Researcher: How does a binder grip a site where acidic side chains surround loops bearing leucines, tyrosines and small polar residues? The target is flavodoxin from Lactobacillales.

Target sequence: MPKALVTFASLTGNDEEIANIMTKSLVNLGIDARMVECQSVYATDFLEEDICVVVTYTYGAAADLPDEIVDLYEELSDVDLTGKIFATLGSGEYDYEEFCKSVDDFTEQFKQTGAIQAGEAVKIELYPEDEDIPLIEQLAQQCVDSYQQHQ

The starting minibinder, 73 residues long: SMMDELARILRYLRRRVDRMSPGEARALMRIVNRIAMVVVRYFGDEEGAEEVQRLLRELNRRLRERLEELTAQ

Computed backbone of the complex, before any changes:
């Protein structure tokens, strides 16, 4: 049974809900998925997983990474995740030029580890609405498809 | 203090969520997330900041529930 770690940073609960939908979608597809706050996760924890997921928010004009997930971001530069599958998701607001920049930052960081991107990052304005849910579910399916493809 | 004043404002807004239009609720949600980022980044050590963050998370949840109610009709 493939294993997944879904870790998240959440300011007001919006990204926790995105992570919850993603985790449930992976479980419904037969994955042994677990959801863990980013404060309790080291990048080396991904070495024990088949599917690596980060959910991260972007608010404010600077589009900085959430403070609580910076360590995980930096640690990824030192981990070899070759053969693993990754996916990135998160919330933000489109009033600034850098919509969901922290999601893009993690996408690029994961690519440098050698992990394989499952599908296009899912970027959500504020909270997941009905039209966002199928996109999250599609990304979870892409994680499974990619895992099966690269066994 | 600033955190006490902010907490009073947030409690007032929480009581008014059930009367908000979809546009009002969404606009307030944007403000809530912006304020939450400012508080955690720059005022996290201030007395009352933890209570303010709790109020912001609760208000965000109530706004989400309100928006979901309004779209289900």
């Amino acid at each position: 049974m493939p294993k997944a770690l879904v870790t998240f940073a959440s300011l007001t609960g919006n990204d926790e809900e995105i992570a919850n939908i993603m985790t449930k979608s992976l479980v419904n597809l037969g994955i042994d998925a677990r959801m863990v706050e980013c404060q309790s996760v080291y990048a080396t924890d991904f070495l024990e997983e088949d599917i690596c997921v980060v959910v991260t928010y972007t608010y404010g004009a600077a589009a900085d990474l959430p403070d609580e997930i910076v360590d995980l971001y930096e640690e990824l530069s030192d981990v070899d995740l070759t053969g693993k599958i990754f996916a990135t998701l998160g919330s933000g607001e489109y009033d600034y030029e850098e919509f969901c920049k922290s999601v893009d930052d993690f996408t690029e960081q994961f690519k440098q580890t050698g992990a394989i991107q499952a599908g296009e990052a899912v970027k959500i304005e504020l909270y997941p609405e009905d039209e966002d849910i199928p996109l999250i579910e599609q990304l979870a399916q892409q994680c499974v498809d990619s895992y099966q493809q690269h066994q | 203090s600033m955190m006490d004043e902010l907490a009073r404002i947030l409690r007032y807004l929480r009581r008014r969520v059930d009367r908000m239009s979809p546009g009002e609720a969404r606009a307030l949600m944007r403000i809530v997330n912006r304020i939450a980022m400012v508080v955690v980044r720059y005022f996290g050590d201030e007395e009352g900041a933890e209570e303010v963050q709790r109020l912001l998370r609760e208000l965000n949840r109530r706004l989400r529930e309100r928006l979901e109610e309004l779209t289900a009709q």

Modeller: It has to cover nonpolar surface while compensating polar groups for the water they lose. Here the binder's second and third helices face the site. Every structure and verdict on binding is computed, not measured. Each mutant comes from the template, the best design so far.

Researcher: Binder Arg64 and Leu67 both rest against target Tyr127. What about Arg64 to Ala with Leu67 to Pro?

Modeller: Predicted affinity decreases sharply, and no reliable complex emerges. Alanine probably loses reach and proline may disrupt the helix, but their effects cannot be separated.

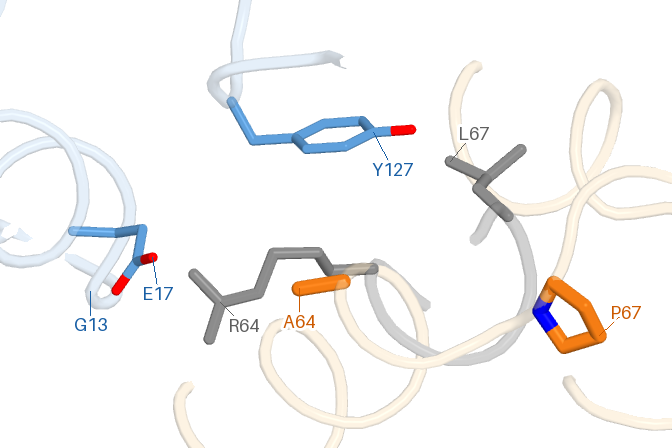
Arg64 to Ala and Leu67 to Pro are overlaid on the template's pose, with old side chains gray, new ones orange, and target Gly13, Glu17 and Tyr127 blue. The close-ups each come from a single predicted structure, whose polar contacts are dashed; a bond that most other predictions lack is treated as absent in the text.

Researcher: And Ala36 to Trp with Arg57 to Gln? The originals touch target Leu11 and Thr12, respectively.

Modeller: The pair is predicted to impair binding severely. The binder's placement becomes uncertain; tryptophan may be too large for alanine's space.

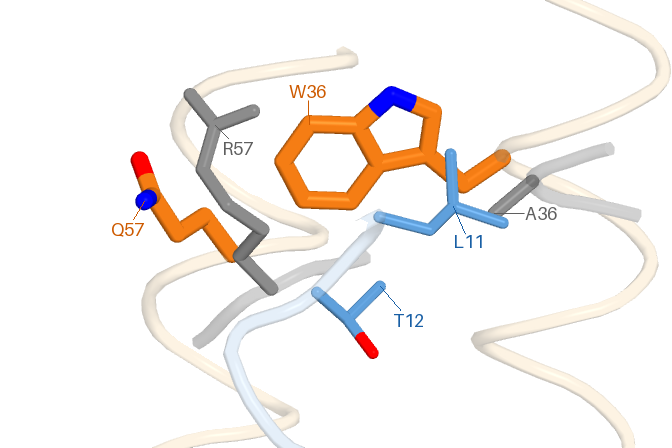
Ala36 to Trp and Arg57 to Gln appear beside target Leu11 and Thr12.

Researcher: Binder Asn60 hydrogen-bonds to target Thr12 and Asn14. What about Asn60 to Ser, plus Leu67 to Ile beside target Tyr127?

Modeller: There is a large decrease in predicted affinity. Serine keeps the bond to target Thr12's backbone but loses those to its side chain and Asn14, while isoleucine makes no lasting contact. New contacts elsewhere apparently cannot compensate.

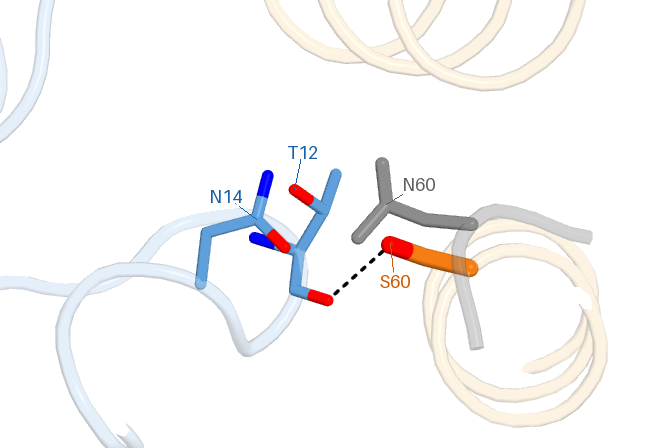
Asn60 to Ser is shown with target Thr12 and Asn14.

Researcher: Suppose that same asparagine changes, Asn60 to Leu, along with Arg64 to Trp against target Tyr127?

Modeller: Predicted affinity decreases greatly, with no dependable binding arrangement. Leucine's side chain cannot hydrogen-bond, and tryptophan may crowd the loops.

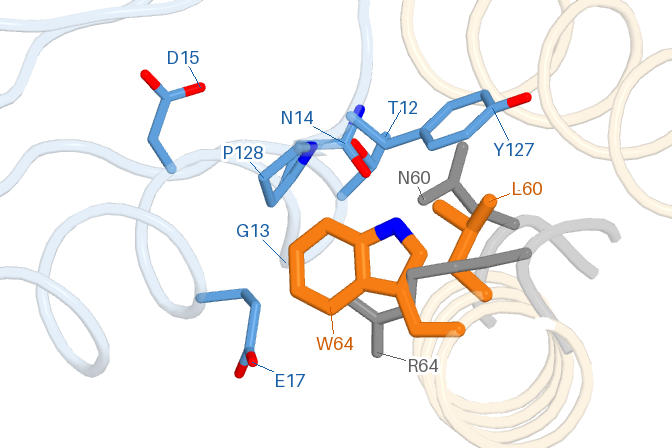
Asn60 to Leu and Arg64 to Trp appear near target Thr12, Asn14 and Tyr127.

Researcher: Binder Arg26 forms a salt bridge with target Glu129. What of Arg26 to Glu, with Asn60 to Tyr at target Thr12 and Asn14?

Modeller: This is predicted to impair binding badly. No trustworthy structure explains why, though charge repulsion and tyrosine's bulk are both plausible.

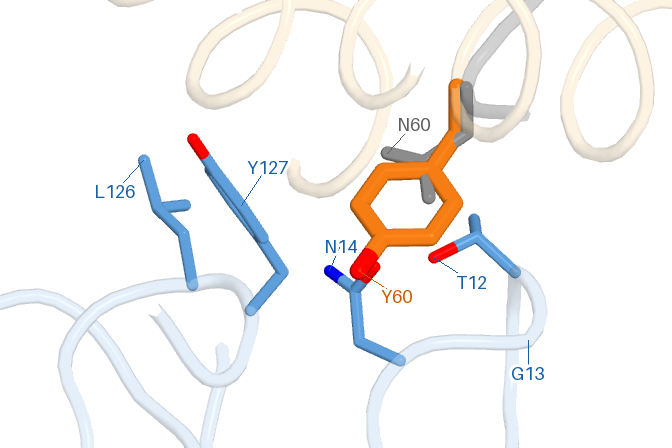
Asn60 to Tyr is overlaid on the template's pose near target Thr12, Asn14 and Tyr127.

Researcher: Binder Val32 only grazes target Thr12. How does Val32 to His fare with Arg64 to Phe, at the target Tyr127 contact?

Modeller: Predicted affinity decreases steeply, and the contacts cannot be read with confidence. Either new ring might fit poorly.

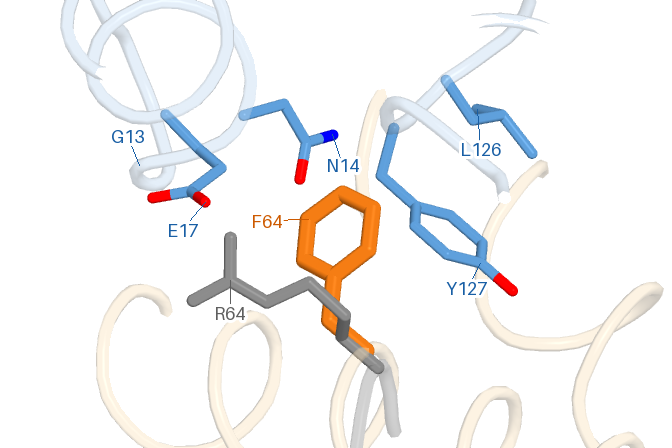
Arg64 to Phe is overlaid on the template's pose near target Asn14 and Tyr127.

Researcher: Binder Arg41 pairs with target Asp64 and Asp67 and bonds to Leu65's backbone. What about Arg41 to His, plus Arg64 to Glu on target Tyr127?

Modeller: Predicted affinity is essentially unchanged, so the template stays. Histidine hydrogen-bonds to target Tyr57 and Asp67, perhaps offsetting the lost bridges. Glutamate still lies against target Tyr127, although near the like-charged Glu17.

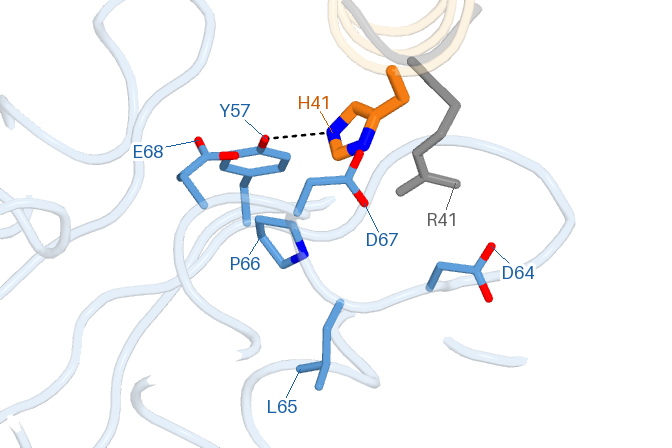
Arg41 to His is shown with target Tyr57, Asp64, Leu65 and Asp67.

Researcher: Binder Met29 covers target Leu126 and Tyr127. What if Met29 to Ile accompanies Asn60 to Tyr at the target's Thr12 loop?

Modeller: Binding is predicted to be greatly impaired, with no clear placement. Tyrosine at 60 is suspect again, though it never appears alone.

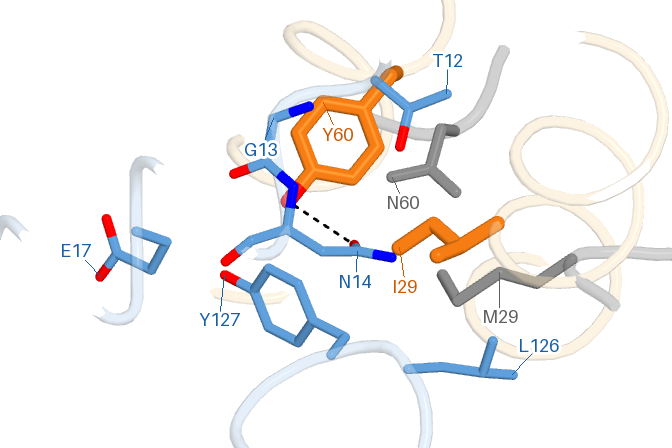
Met29 to Ile and Asn60 to Tyr appear with target Thr12, Asn14, Leu126 and Tyr127.

Researcher: And Ala36 to Tyr, against target Leu11, with Asn60 to His, against target Thr12 and Asn14?

Modeller: Predicted affinity decreases drastically. The complex is too uncertain to interpret, but both mutations put rings where space may be tight.

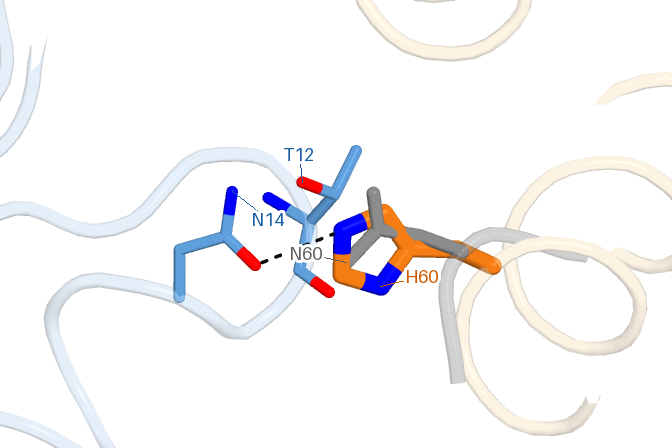
Asn60 to His is shown beside target Thr12 and Asn14.

Researcher: Binder Arg30 bridges to target Glu125 and touches Leu126, while binder Thr71 has no stable partner. What about Arg30 to Lys and Thr71 to Lys?

Modeller: Predicted affinity increases, and this mutant becomes the template. Lys30 now pairs with target Asp95 and touches Glu93 and Leu126; Lys71 pairs with target Glu129. Binder Arg26 takes over target Glu125. Engaging more of the acidic rim probably helps, though neither mutation can claim sole credit.

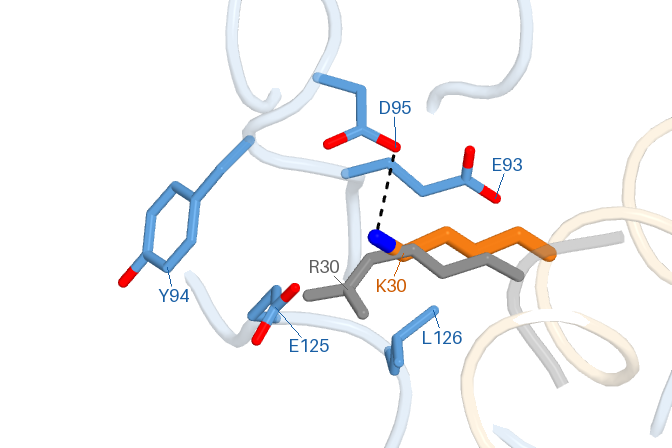
Arg30 to Lys appears among target Glu93, Asp95, Glu125 and Leu126.

Researcher: In this template, binder Arg64 also bonds to target Asn14. What follows from Arg64 to Val and Leu67 to Ser, both at target Tyr127?

Modeller: They are predicted to impair binding. Valine still meets target Tyr127 but loses Asn14, serine only brushes the ring, and binder Glu68 loses its hydrogen bond to it. Thinner coverage of that tyrosine is a likely cause.

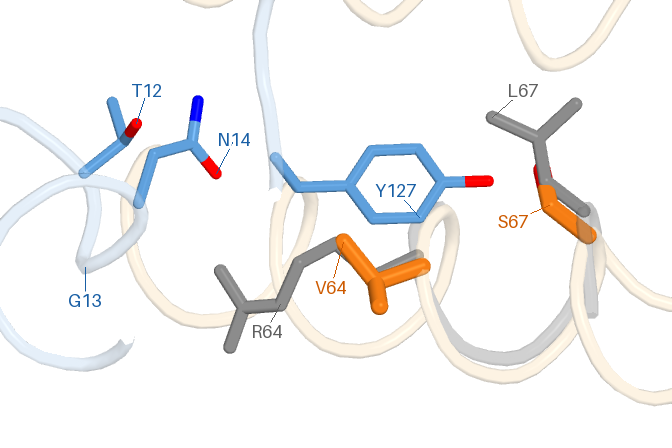
Arg64 to Val and Leu67 to Ser appear with target Asn14 and Tyr127.

Researcher: What about Met29 to Phe, on target Leu126 and Tyr127, with Ala36 to Met, on target Leu11?

Modeller: Predicted affinity decreases sharply. Both keep their partners, and methionine adds target Thr12, so their own contacts don't explain it. Binder Asn33 loses target Tyr59 and Glu93, suggesting that added bulk shifts the helix.

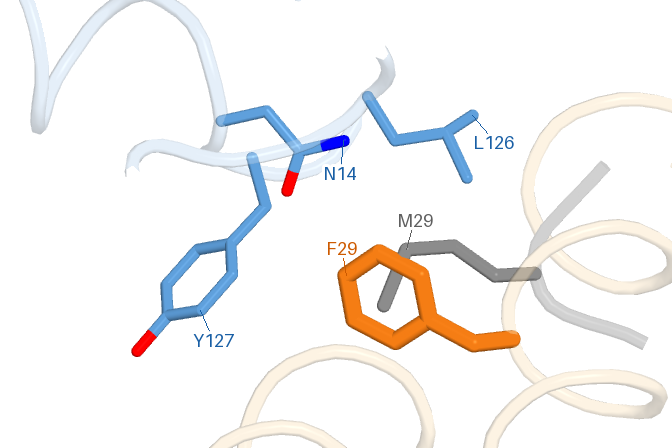
Met29 to Phe is shown with target Asn14, Leu126 and Tyr127.

Researcher: Binder Asn33 bonds to target Thr12 and Glu93 and leans on Tyr59. What of Asn33 to Val, with Arg64 to Phe at target Asn14 and Tyr127?

Modeller: A severe impairment of binding is predicted. Valine retains only target Tyr59, while phenylalanine spreads across target Tyr127, Pro128 and Glu129. The lost hydrogen bonds probably outweigh the extra packing.

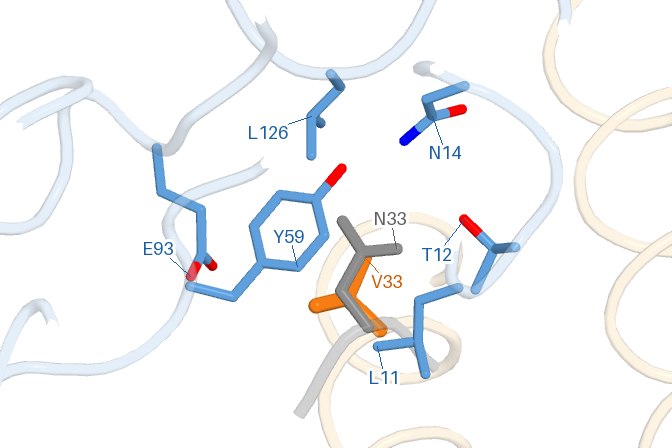
Asn33 to Val appears near target Thr12, Tyr59 and Glu93.

Researcher: Binder Arg26 bridges target Glu125 and Glu129; binder Arg57 now bridges target Glu16 while touching Thr12. How do Arg26 to Trp and Arg57 to Met fare?

Modeller: Predicted affinity decreases. Tryptophan lies along the target's Glu125 to Glu129 stretch and methionine keeps target Thr12, but packing seemingly cannot replace the salt bridges.

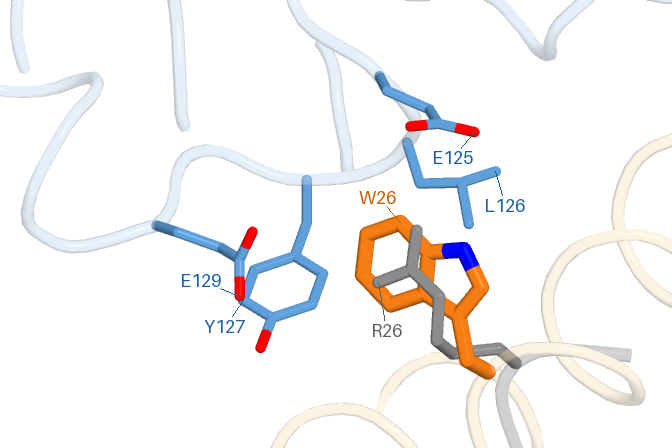
Arg26 to Trp is shown with target Glu125, Leu126, Tyr127 and Glu129.

Researcher: Binder Met37 contacts target Leu11 and Tyr59. What about Met37 to Gln, with Arg57 to Tyr at target Thr12 and Glu16?

Modeller: Together they are predicted to improve binding, and both enter the template. Glutamine keeps target Leu11. The new tyrosine covers target Thr12 and Gly13 and hydrogen-bonds to Glu16, while binder Asn33 gains a bond to target Tyr59. Packing combined with a polar tip may suit this loop, though either mutation could be responsible.

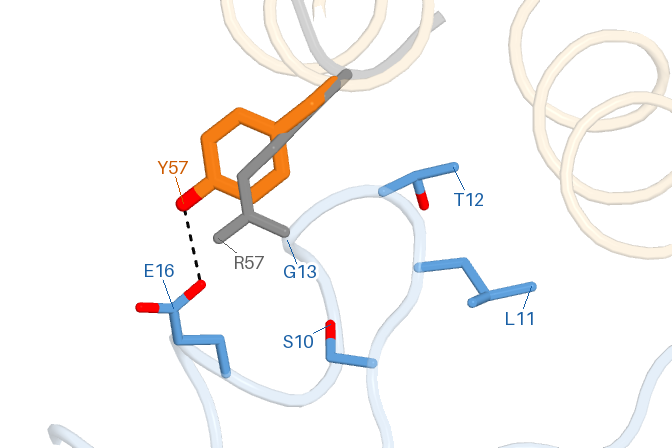
Arg57 to Tyr appears beside target Thr12, Gly13 and Glu16.

Researcher: And Arg26 to Met with Asn33 to Arg? The first position meets target Glu125, Leu126 and Glu129; the second bonds to target Thr12, Tyr59 and Glu93.

Modeller: Predicted affinity decreases greatly, leaving no credible complex. Methionine cannot form salt bridges, and arginine is probably too long for asparagine's niche.

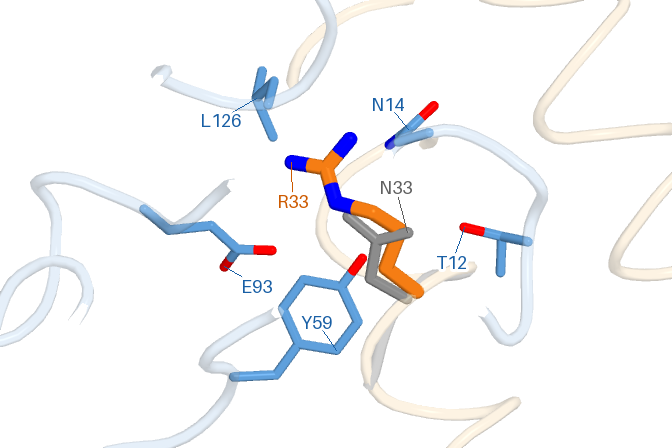
Asn33 to Arg is overlaid on the template's pose near target Thr12, Tyr59 and Glu93.

Researcher: Which design comes out best?

Modeller: The one carrying Arg30 to Lys, Met37 to Gln, Arg57 to Tyr and Thr71 to Lys. Its predicted affinity is far above the starting design's, and its interface is confidently modelled.

Its sequence: SMMDELARILRYLRRRVDRMSPGEARALMKIVNRIAQVVVRYFGDEEGAEEVQRLLYELNRRLRERLEELKAQ

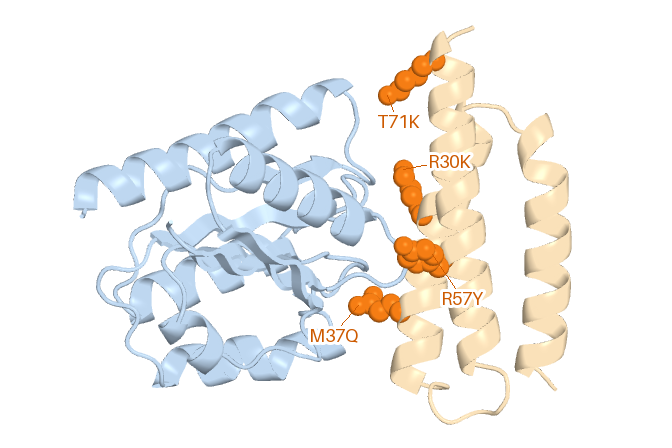
The final complex shows the target in pale blue and the binder in pale orange, with side chains changed from the start as orange spheres.

Researcher: So what does this target want from a binder?

Modeller: The predictions favor compact hydrogen-bonding residues at the centre: binder Asn33 facing target Thr12, Tyr59 and Glu93, and binder Asn60 facing target Thr12 and Asn14. Around them, binder Arg26, Lys30, Arg41 and Lys71 meet the acidic rim, although histidine at 41 is tolerated in one pairing.

For packing, they favor binder Met29, Arg64 and Leu67 around target Tyr127, and binder Ala36, Gln37 and Val40 around target Leu11. Binder Tyr57 covers the target's Thr12 loop while bonding to its Glu16.

Since all mutations come in pairs, the warnings are inferences: avoid bulk at binder position 36, proline within the helix, shortened side chains around target Tyr127, aromatic rings at binder position 64, loss of the positive charge at 26, and replacing either central asparagine.